Tuning a minibinder for a WXG100 family protein

The target is a WXG100 family type VII secretion target from Acidimicrobiia, possibly a single domain of the full protein. Its binding site combines a largely hydrophobic helical surface with a tryptophan-bearing loop.

Target sequence: MSMYGANPEQLSALGDTLINQVDSVNSIVSSVNGVLNNTMWQGPAKERLADLWTNEFQQTFKSVNESFTNAGKDCRARADELRRVMGVAG

Starting binder, 68 residues: SRIVRRLRRELREFERRYAPKRDSPFGRFLLTFVEVVSDMLDSGESSEEAARKLVDILRRLARVFESA

Structure prediction before any mutation:
Amino acid sequence: MSMYGANPEQLSALGDTLINQVDSVNSIVSSVNGVLNNTMWQGPAKERLADLWTNEFQQTFKSVNESFTNAGKDCRARADELRRVMGVAG
Amino acid sequence: SRIVRRLRRELREFERRYAPKRDSPFGRFLLTFVEVVSDMLDSGESSEEAARKLVDILRRLARVFESA
Repeated sequence: MSMYGANPEQLSALGDTLINQVDSVNSIVSSVNGVLNNTMWQGPAKERLADLWTNEFQQTFKSVNESFTNAGKDCRARADELRRVMGVAG
Repeated sequence: SRIVRRLRRELREFERRYAPKRDSPFGRFLLTFVEVVSDMLDSGESSEEAARKLVDILRRLARVFESA
């Protein structure tokens, strides 16, 4: 994102949006674990989901969360830096 | 039942909407959930509670996918 095309408030809002996606993904992860562990459900479909969840998809969501978190923190840090520069020019 | 028919209709809508996105990790995961819930409803192996929770997970996955 170019400094010329964004103000600090827009960058901060983008950062917040990216961090909020982490919360949404974590809620989904919790819900999947809850269905697998805490719901009256037994059978081949459950076993298929549990296998795919454990072996493939949990790590995918973990990697996505790290990307959202890193991008969000970067946006916030850049917004804070812009505020300092713009405030000094005053 | 009326709840099961509604859930099946919703599952077909998810499959139609996201089948073109099967290449992405989220698309693959979402379509896998659709298959699992469909199998579960067809076999009768679980309660309607588990089916409703899985469809709710699908709705939330779709929101994240569309907003990303």

All structures and outcomes here are computed predictions, not laboratory measurements. Each mutant is built from and compared with the baseline, the best design so far. Changes are always in the binder.

1. What does L61M do? L61, in the binder's third helix, rests against target I28 and F61. The change is predicted to be neutral, and the baseline stays. Methionine reaches the same partners, suggesting that either nonpolar side chain can fill this space.

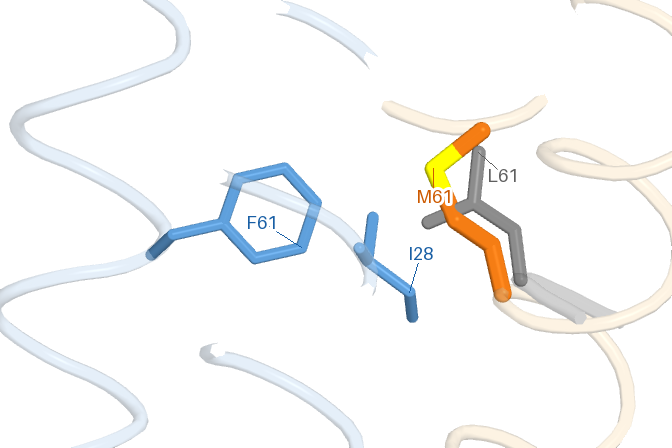
L61M beside target I28 and F61, with the old side chain gray, the new one orange and target residues blue. In every panel, a dashed line is a polar contact in that particular model; the text follows the consensus of the predictions, so the two can differ.

2. How does V36I fare? V36, in the second helix, touches target W41, A45, R48 and L49. By the model, binding is about as likely as before, so valine stays. Isoleucine retains only L49, while binder F33 gains target F57, which may offset the loss.

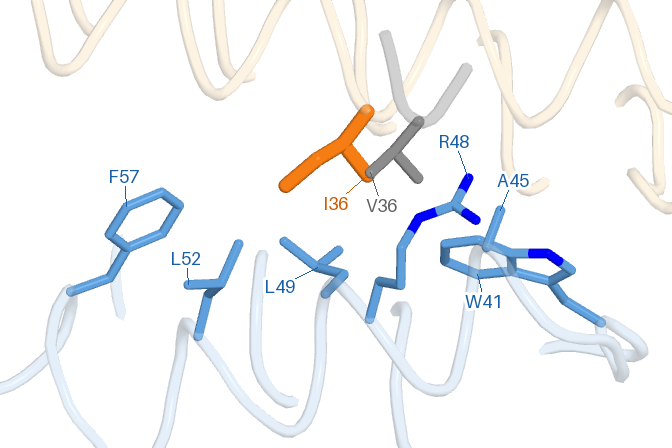
V36I among target W41, A45, R48, L49, L52 and F57.

3. What happens with F29M/A50I/L61E? F29 lies against target W53, F57 and F61, A50 against W41, and L61 against I28 and F61. The mutant is predicted to be strongly deleterious and is dropped. The model finds no reliable bound arrangement. Burying glutamate among hydrophobic residues is a plausible cause, but the changes cannot be separated.

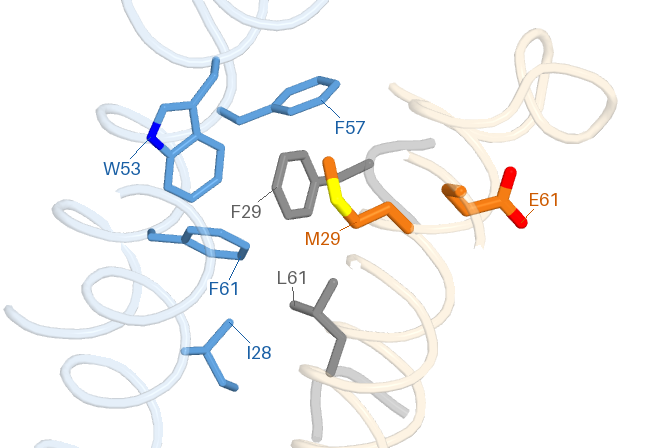
F29M and L61E with target I28, W53, F57 and F61.

4. What is the effect of R60I? R60 hydrogen bonds to target S27 and S31 and leans on I28. The mutant is less likely to bind, by the model, so arginine stays. Isoleucine touches target S24 and I28, but its side chain cannot hydrogen bond, which probably makes it a poorer partner for this serine-rich stretch.

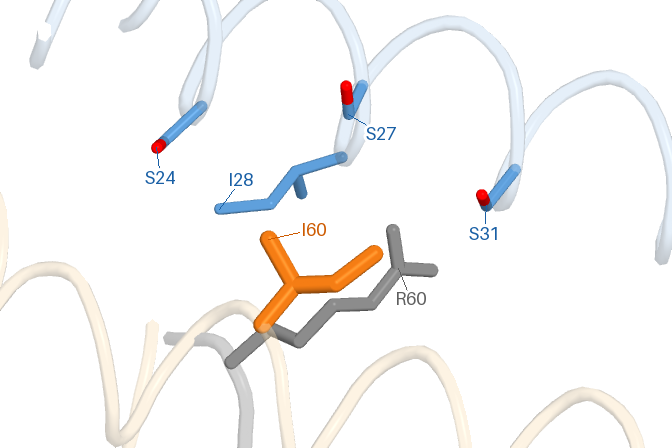
R60I near target S24, S27, I28 and S31.

5. What about F29Q? F29 sits against the target's aromatic W53, F57 and F61. The prediction is neutral, and the change is not kept. Glutamine touches target F57 and T60 and hydrogen bonds to the latter, perhaps compensating for the lost aromatic contact.

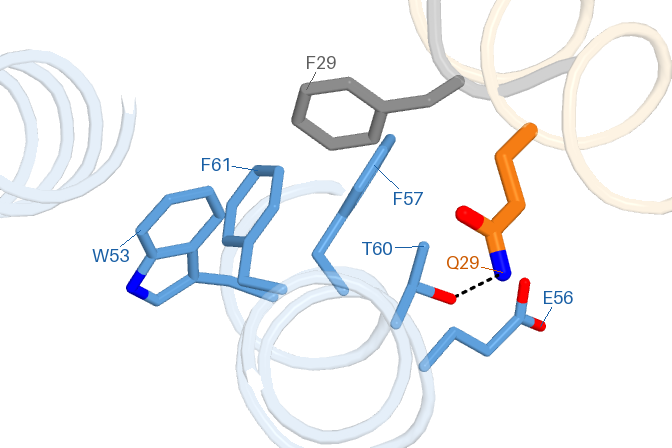
F29Q with target W53, E56, F57, T60 and F61.

6. And F29V? This replaces the same phenylalanine beside target W53, F57 and F61. It is predicted to be beneficial and becomes the baseline. Valine meets target F57 and T60. Binder F26 now reaches target V64, binder F33 target F57, and binder V64 target V25, although binder S67 loses its hydrogen bond to target Q21. A compact nonpolar residue may let the surrounding helices settle closer.

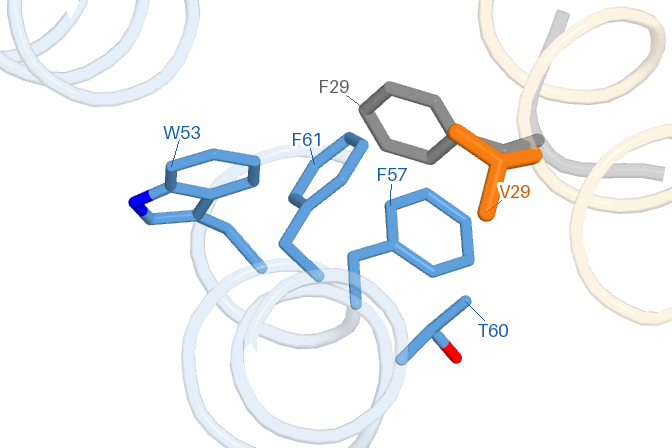
F29V with target W53, F57, T60 and F61.

7. What follows from T32D/E35D/D39E? T32 touches target F57, while E35 and D39 form salt bridges with target R48. The set is predicted to be neutral and is left behind. D32 keeps F57 but approaches the like-charged target E56, D35 only grazes R48, and E39 meets target A45. The bridges to R48 vanish, as does binder R28's to E56, suggesting that these pairings are dispensable.

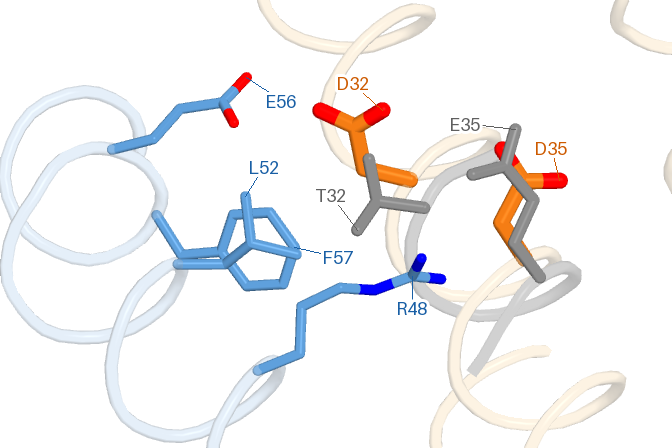
T32D and E35D near target R48, L52, E56 and F57.

8. How does V29K/F33H/M40L compare? V29 contacts target F57 and T60, F33 contacts target V32, L49 and F57, and binder M40 contacts target W41. The model makes this mutant far less likely to bind, and it is discarded. No dependable complex emerges. Polar lysine and histidine may disrupt the hydrophobic center, though no change is tested alone.

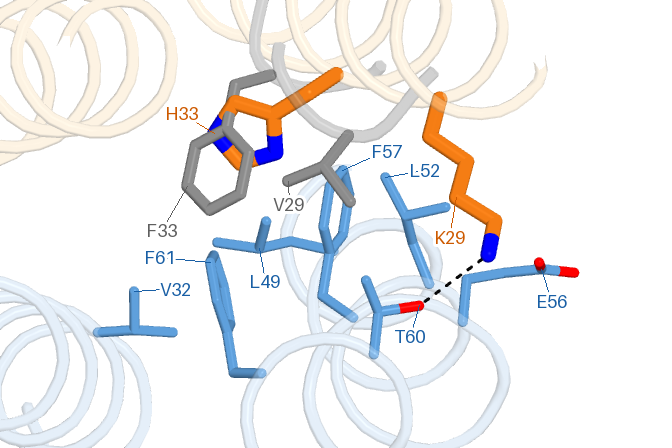
F33H and V29K with target V32, L49, L52, E56, F57, T60 and F61.

9. What does R28K/V36R/E45K bring? R28 pairs with target E56, and V36 touches target W41, A45 and L49. E45 lies along the target's loop, hydrogen bonding to W41 and the backbone of A45 and K46. The combination is predicted to be highly deleterious and is rejected. Its placement is uncertain. Lysine cannot accept hydrogen bonds as glutamate does, and arginine may repel target R48, so either could contribute.

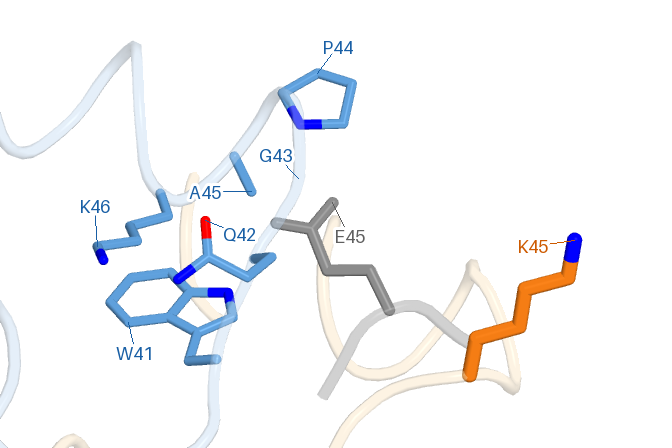
E45K, overlaid on the earlier design's pose, beside target W41 through K46.

10. Does E66D alter anything? E66, in the third helix, has no consistent target partner. The modelled effect is neutral, and glutamate stays. Aspartate also makes no lasting contact, so keeping the charge while shortening the side chain probably matters little here.

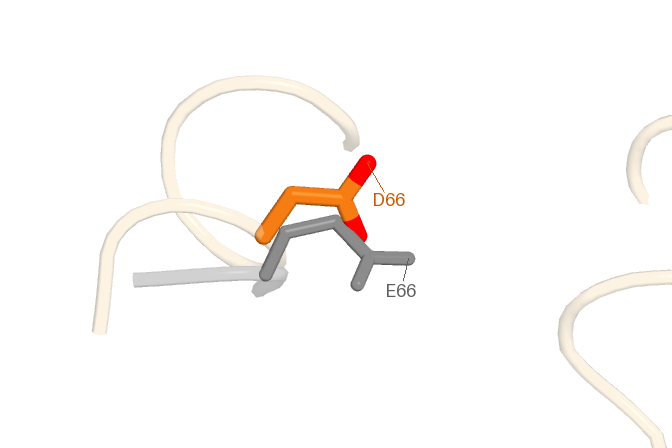
E66D, with no target residue close enough to draw.

11. What comes of L58A? L58 likewise lacks a steady contact with the target. Binding is predicted to be about equally likely, leaving the baseline in place. Alanine finds no partner either, and although contacts shift elsewhere, the interface seems not to need leucine's bulk here.

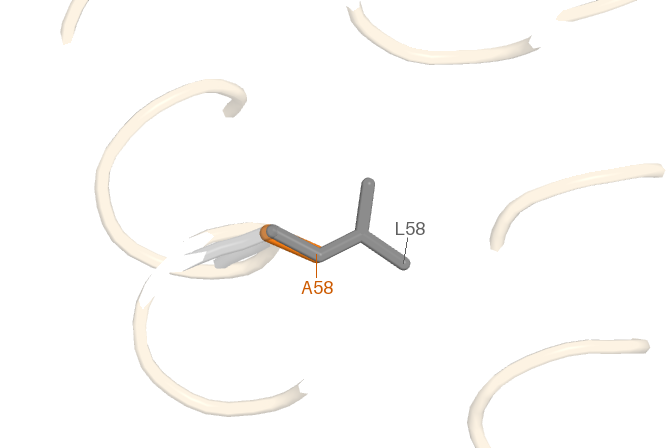
L58A, with no target residue near enough to show.

12. Where does V29L/E45H/S47W lead? V29 meets target F57 and T60, E45 hydrogen bonds to target W41, A45 and K46, and S47 brushes target M40. By the model, this mutant is much less likely to bind, and it is set aside. It cannot be placed with confidence. Losing the glutamate may be responsible, but so may added bulk at the other positions.

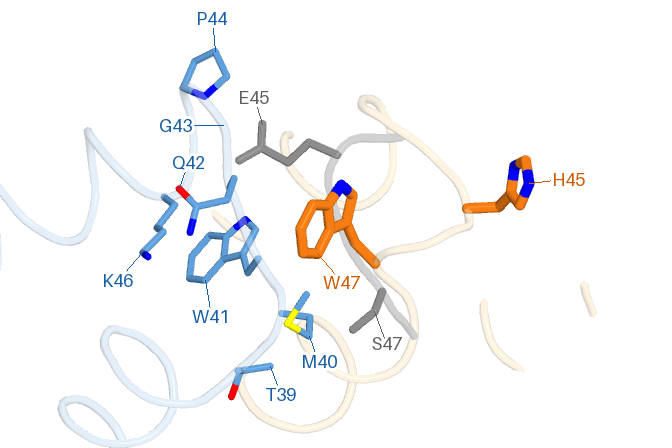
E45H and S47W, overlaid on the earlier design's pose, near target T39 through P44 and K46.

13. How does F26L/V36Y/R60Q perform? F26 touches target F61 and V64, V36 touches W41, A45 and L49, and R60 hydrogen bonds to S27 and S31 beside I28. The predicted result is neutral, so none is adopted. L26 keeps its partners, whereas Q60 retains only target I28. Y36 hydrogen bonds to the backbone of target A45 and lies against A45, R48, L49 and L52, possibly making up for the arginine's lost bonds.

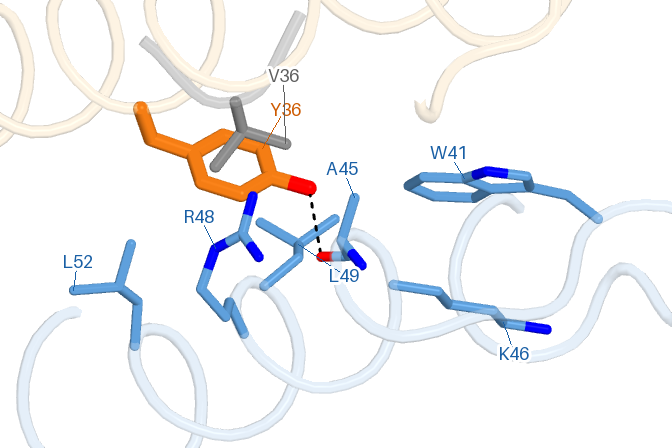
V36Y among target W41, A45, K46, R48, L49 and L52.

14. What about V29E? V29 sits against target F57 and T60. The change is predicted to be severely deleterious, and valine stays. Glutamate keeps both partners and hydrogen bonds to T60, but brings a negative charge close to target E56. Uncharged glutamine makes similar contacts and matches the original phenylalanine, so repulsion or charge burial is the likely cost.

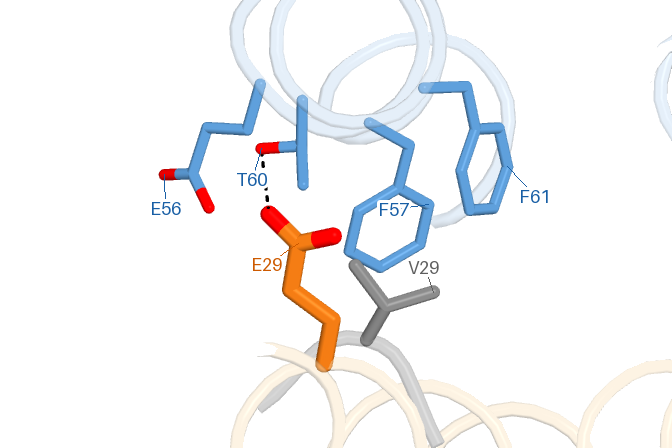
V29E beside target E56, F57, T60 and F61.

15. What results from V36I/S46A/A50I? V36 contacts target W41, A45 and L49, while S46 only skims W41 and A50 skims T39 and W41. The mutant is more likely to bind, by the model, and all three changes join F29V in the baseline. I36 adds target R48, A46 rests on W41, and I50 covers target T39, M40 and W41. Fuller nonpolar enclosure of the tryptophan probably helps. The credit belongs to the set: V36I alone is neutral in the starting design, and the others are never tried singly.

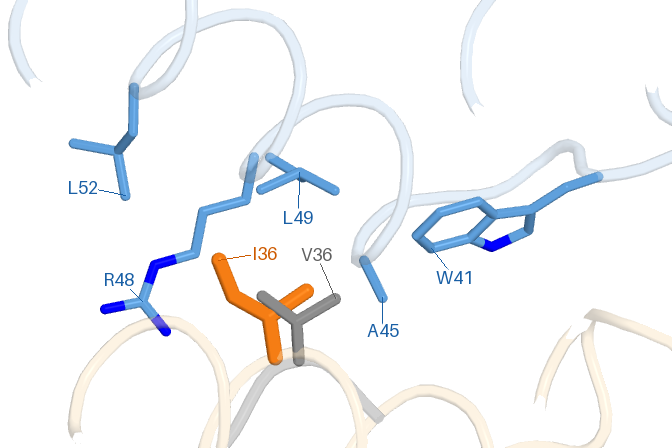
V36I with target W41, A45, R48, L49 and L52.

16. What does D56S do? D56, in the third helix, makes no persistent target contact. The change is predicted to be neutral and is not carried forward. Serine gains no partner and the other contacts hold, suggesting that this charge contributes little to the interface.

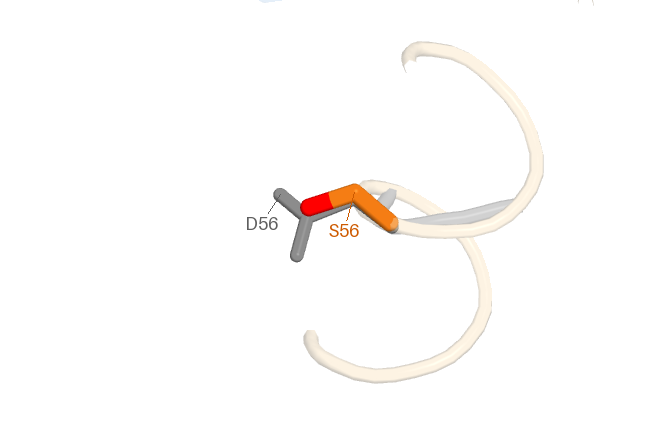
D56S, with no target residue within drawing range.

17. How does F26V/R28N/E45Y fare? F26 lies on target F61 and V64, R28 pairs with target E56, and E45 hydrogen bonds to target W41, A45 and K46. A strongly deleterious effect is predicted, and the baseline stands. The model offers no trustworthy arrangement to inspect. Replacing E45 is again a suspect, though the smaller residue at 26 and the loss of arginine may also count.

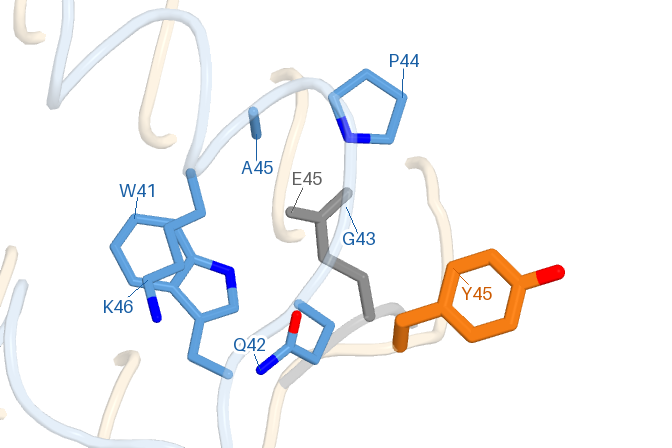
E45Y beside target W41 through K46.

18. What happens with F26L/V64I/S67A? Binder F26 touches target F61 and V64, binder V64 touches target V25 and F68, and S67 touches target Q21. The model rates the set neutral, so it is not kept. L26 holds the same partners, I64 adds target S24, and A67 only grazes Q21. Binder V29 loses target F61 and binder L61 loses target I28, so gains and losses may cancel.

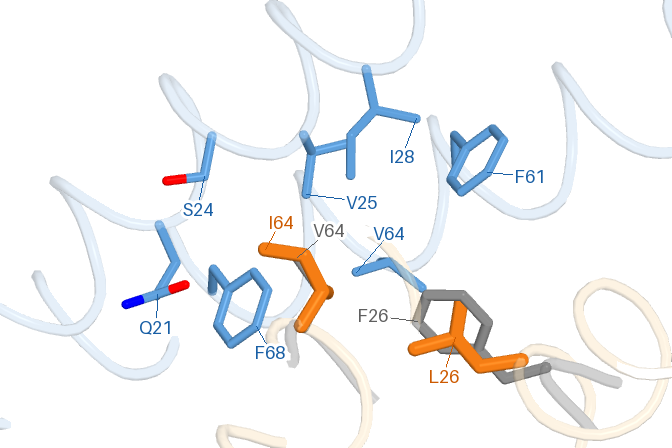
V64I and F26L with target Q21, S24, V25, I28, F61, V64 and F68.

The best design is mutant 15, carrying F29V/V36I/S46A/A50I. By the model, it is far more likely to bind than the starting design, and its interface is predicted with confidence.

Final sequence: SRIVRRLRRELREFERRYAPKRDSPFGRVLLTFVEIVSDMLDSGEASEEIARKLVDILRRLARVFESA

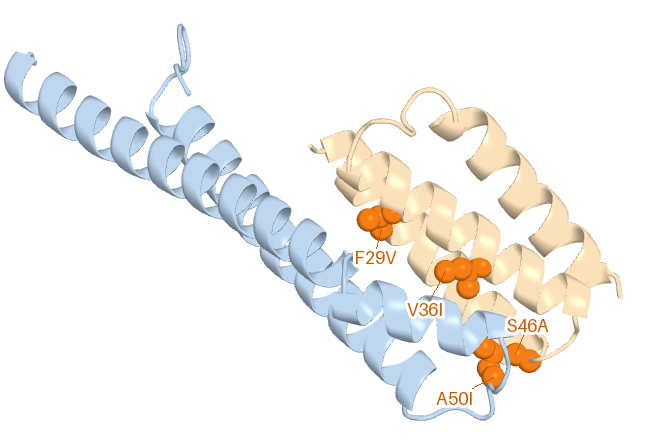
The final complex, with the target pale blue, the binder pale orange and side chains that differ from the start as orange spheres.

What does this target want from a binder? The predictions favor a continuous nonpolar face. On the binder's second helix, that means phenylalanine or leucine at 26 against target F61 and V64, a compact valine at 29 against F57, T60 and F61, and F33 against L49. On the third helix, binder L54, I57, L61 and V64 follow the target's hydrophobic strip from V35 to V25, with methionine tolerated at 61. Around target W41, the favored set is binder I36, A46 and I50, alongside binder M40.

The predictions also favor polar side chains with well-placed partners: glutamate at 45 for target W41 and the nearby backbone, and arginine at 60 for target S27 and S31. Every mutant replacing E45 is predicted to be far less likely to bind, although each carries other changes too. The salt bridges to target R48 and E56 appear less important, and binder positions 56, 58 and 66 tolerate the changes tried.

The predictions argue most directly against glutamate at 29 and isoleucine at 60. Less certainly, since the evidence comes from combined changes, they discourage charged or polar replacements at 33, 36 and 61 such as histidine, arginine and glutamate respectively, and lysine at 29.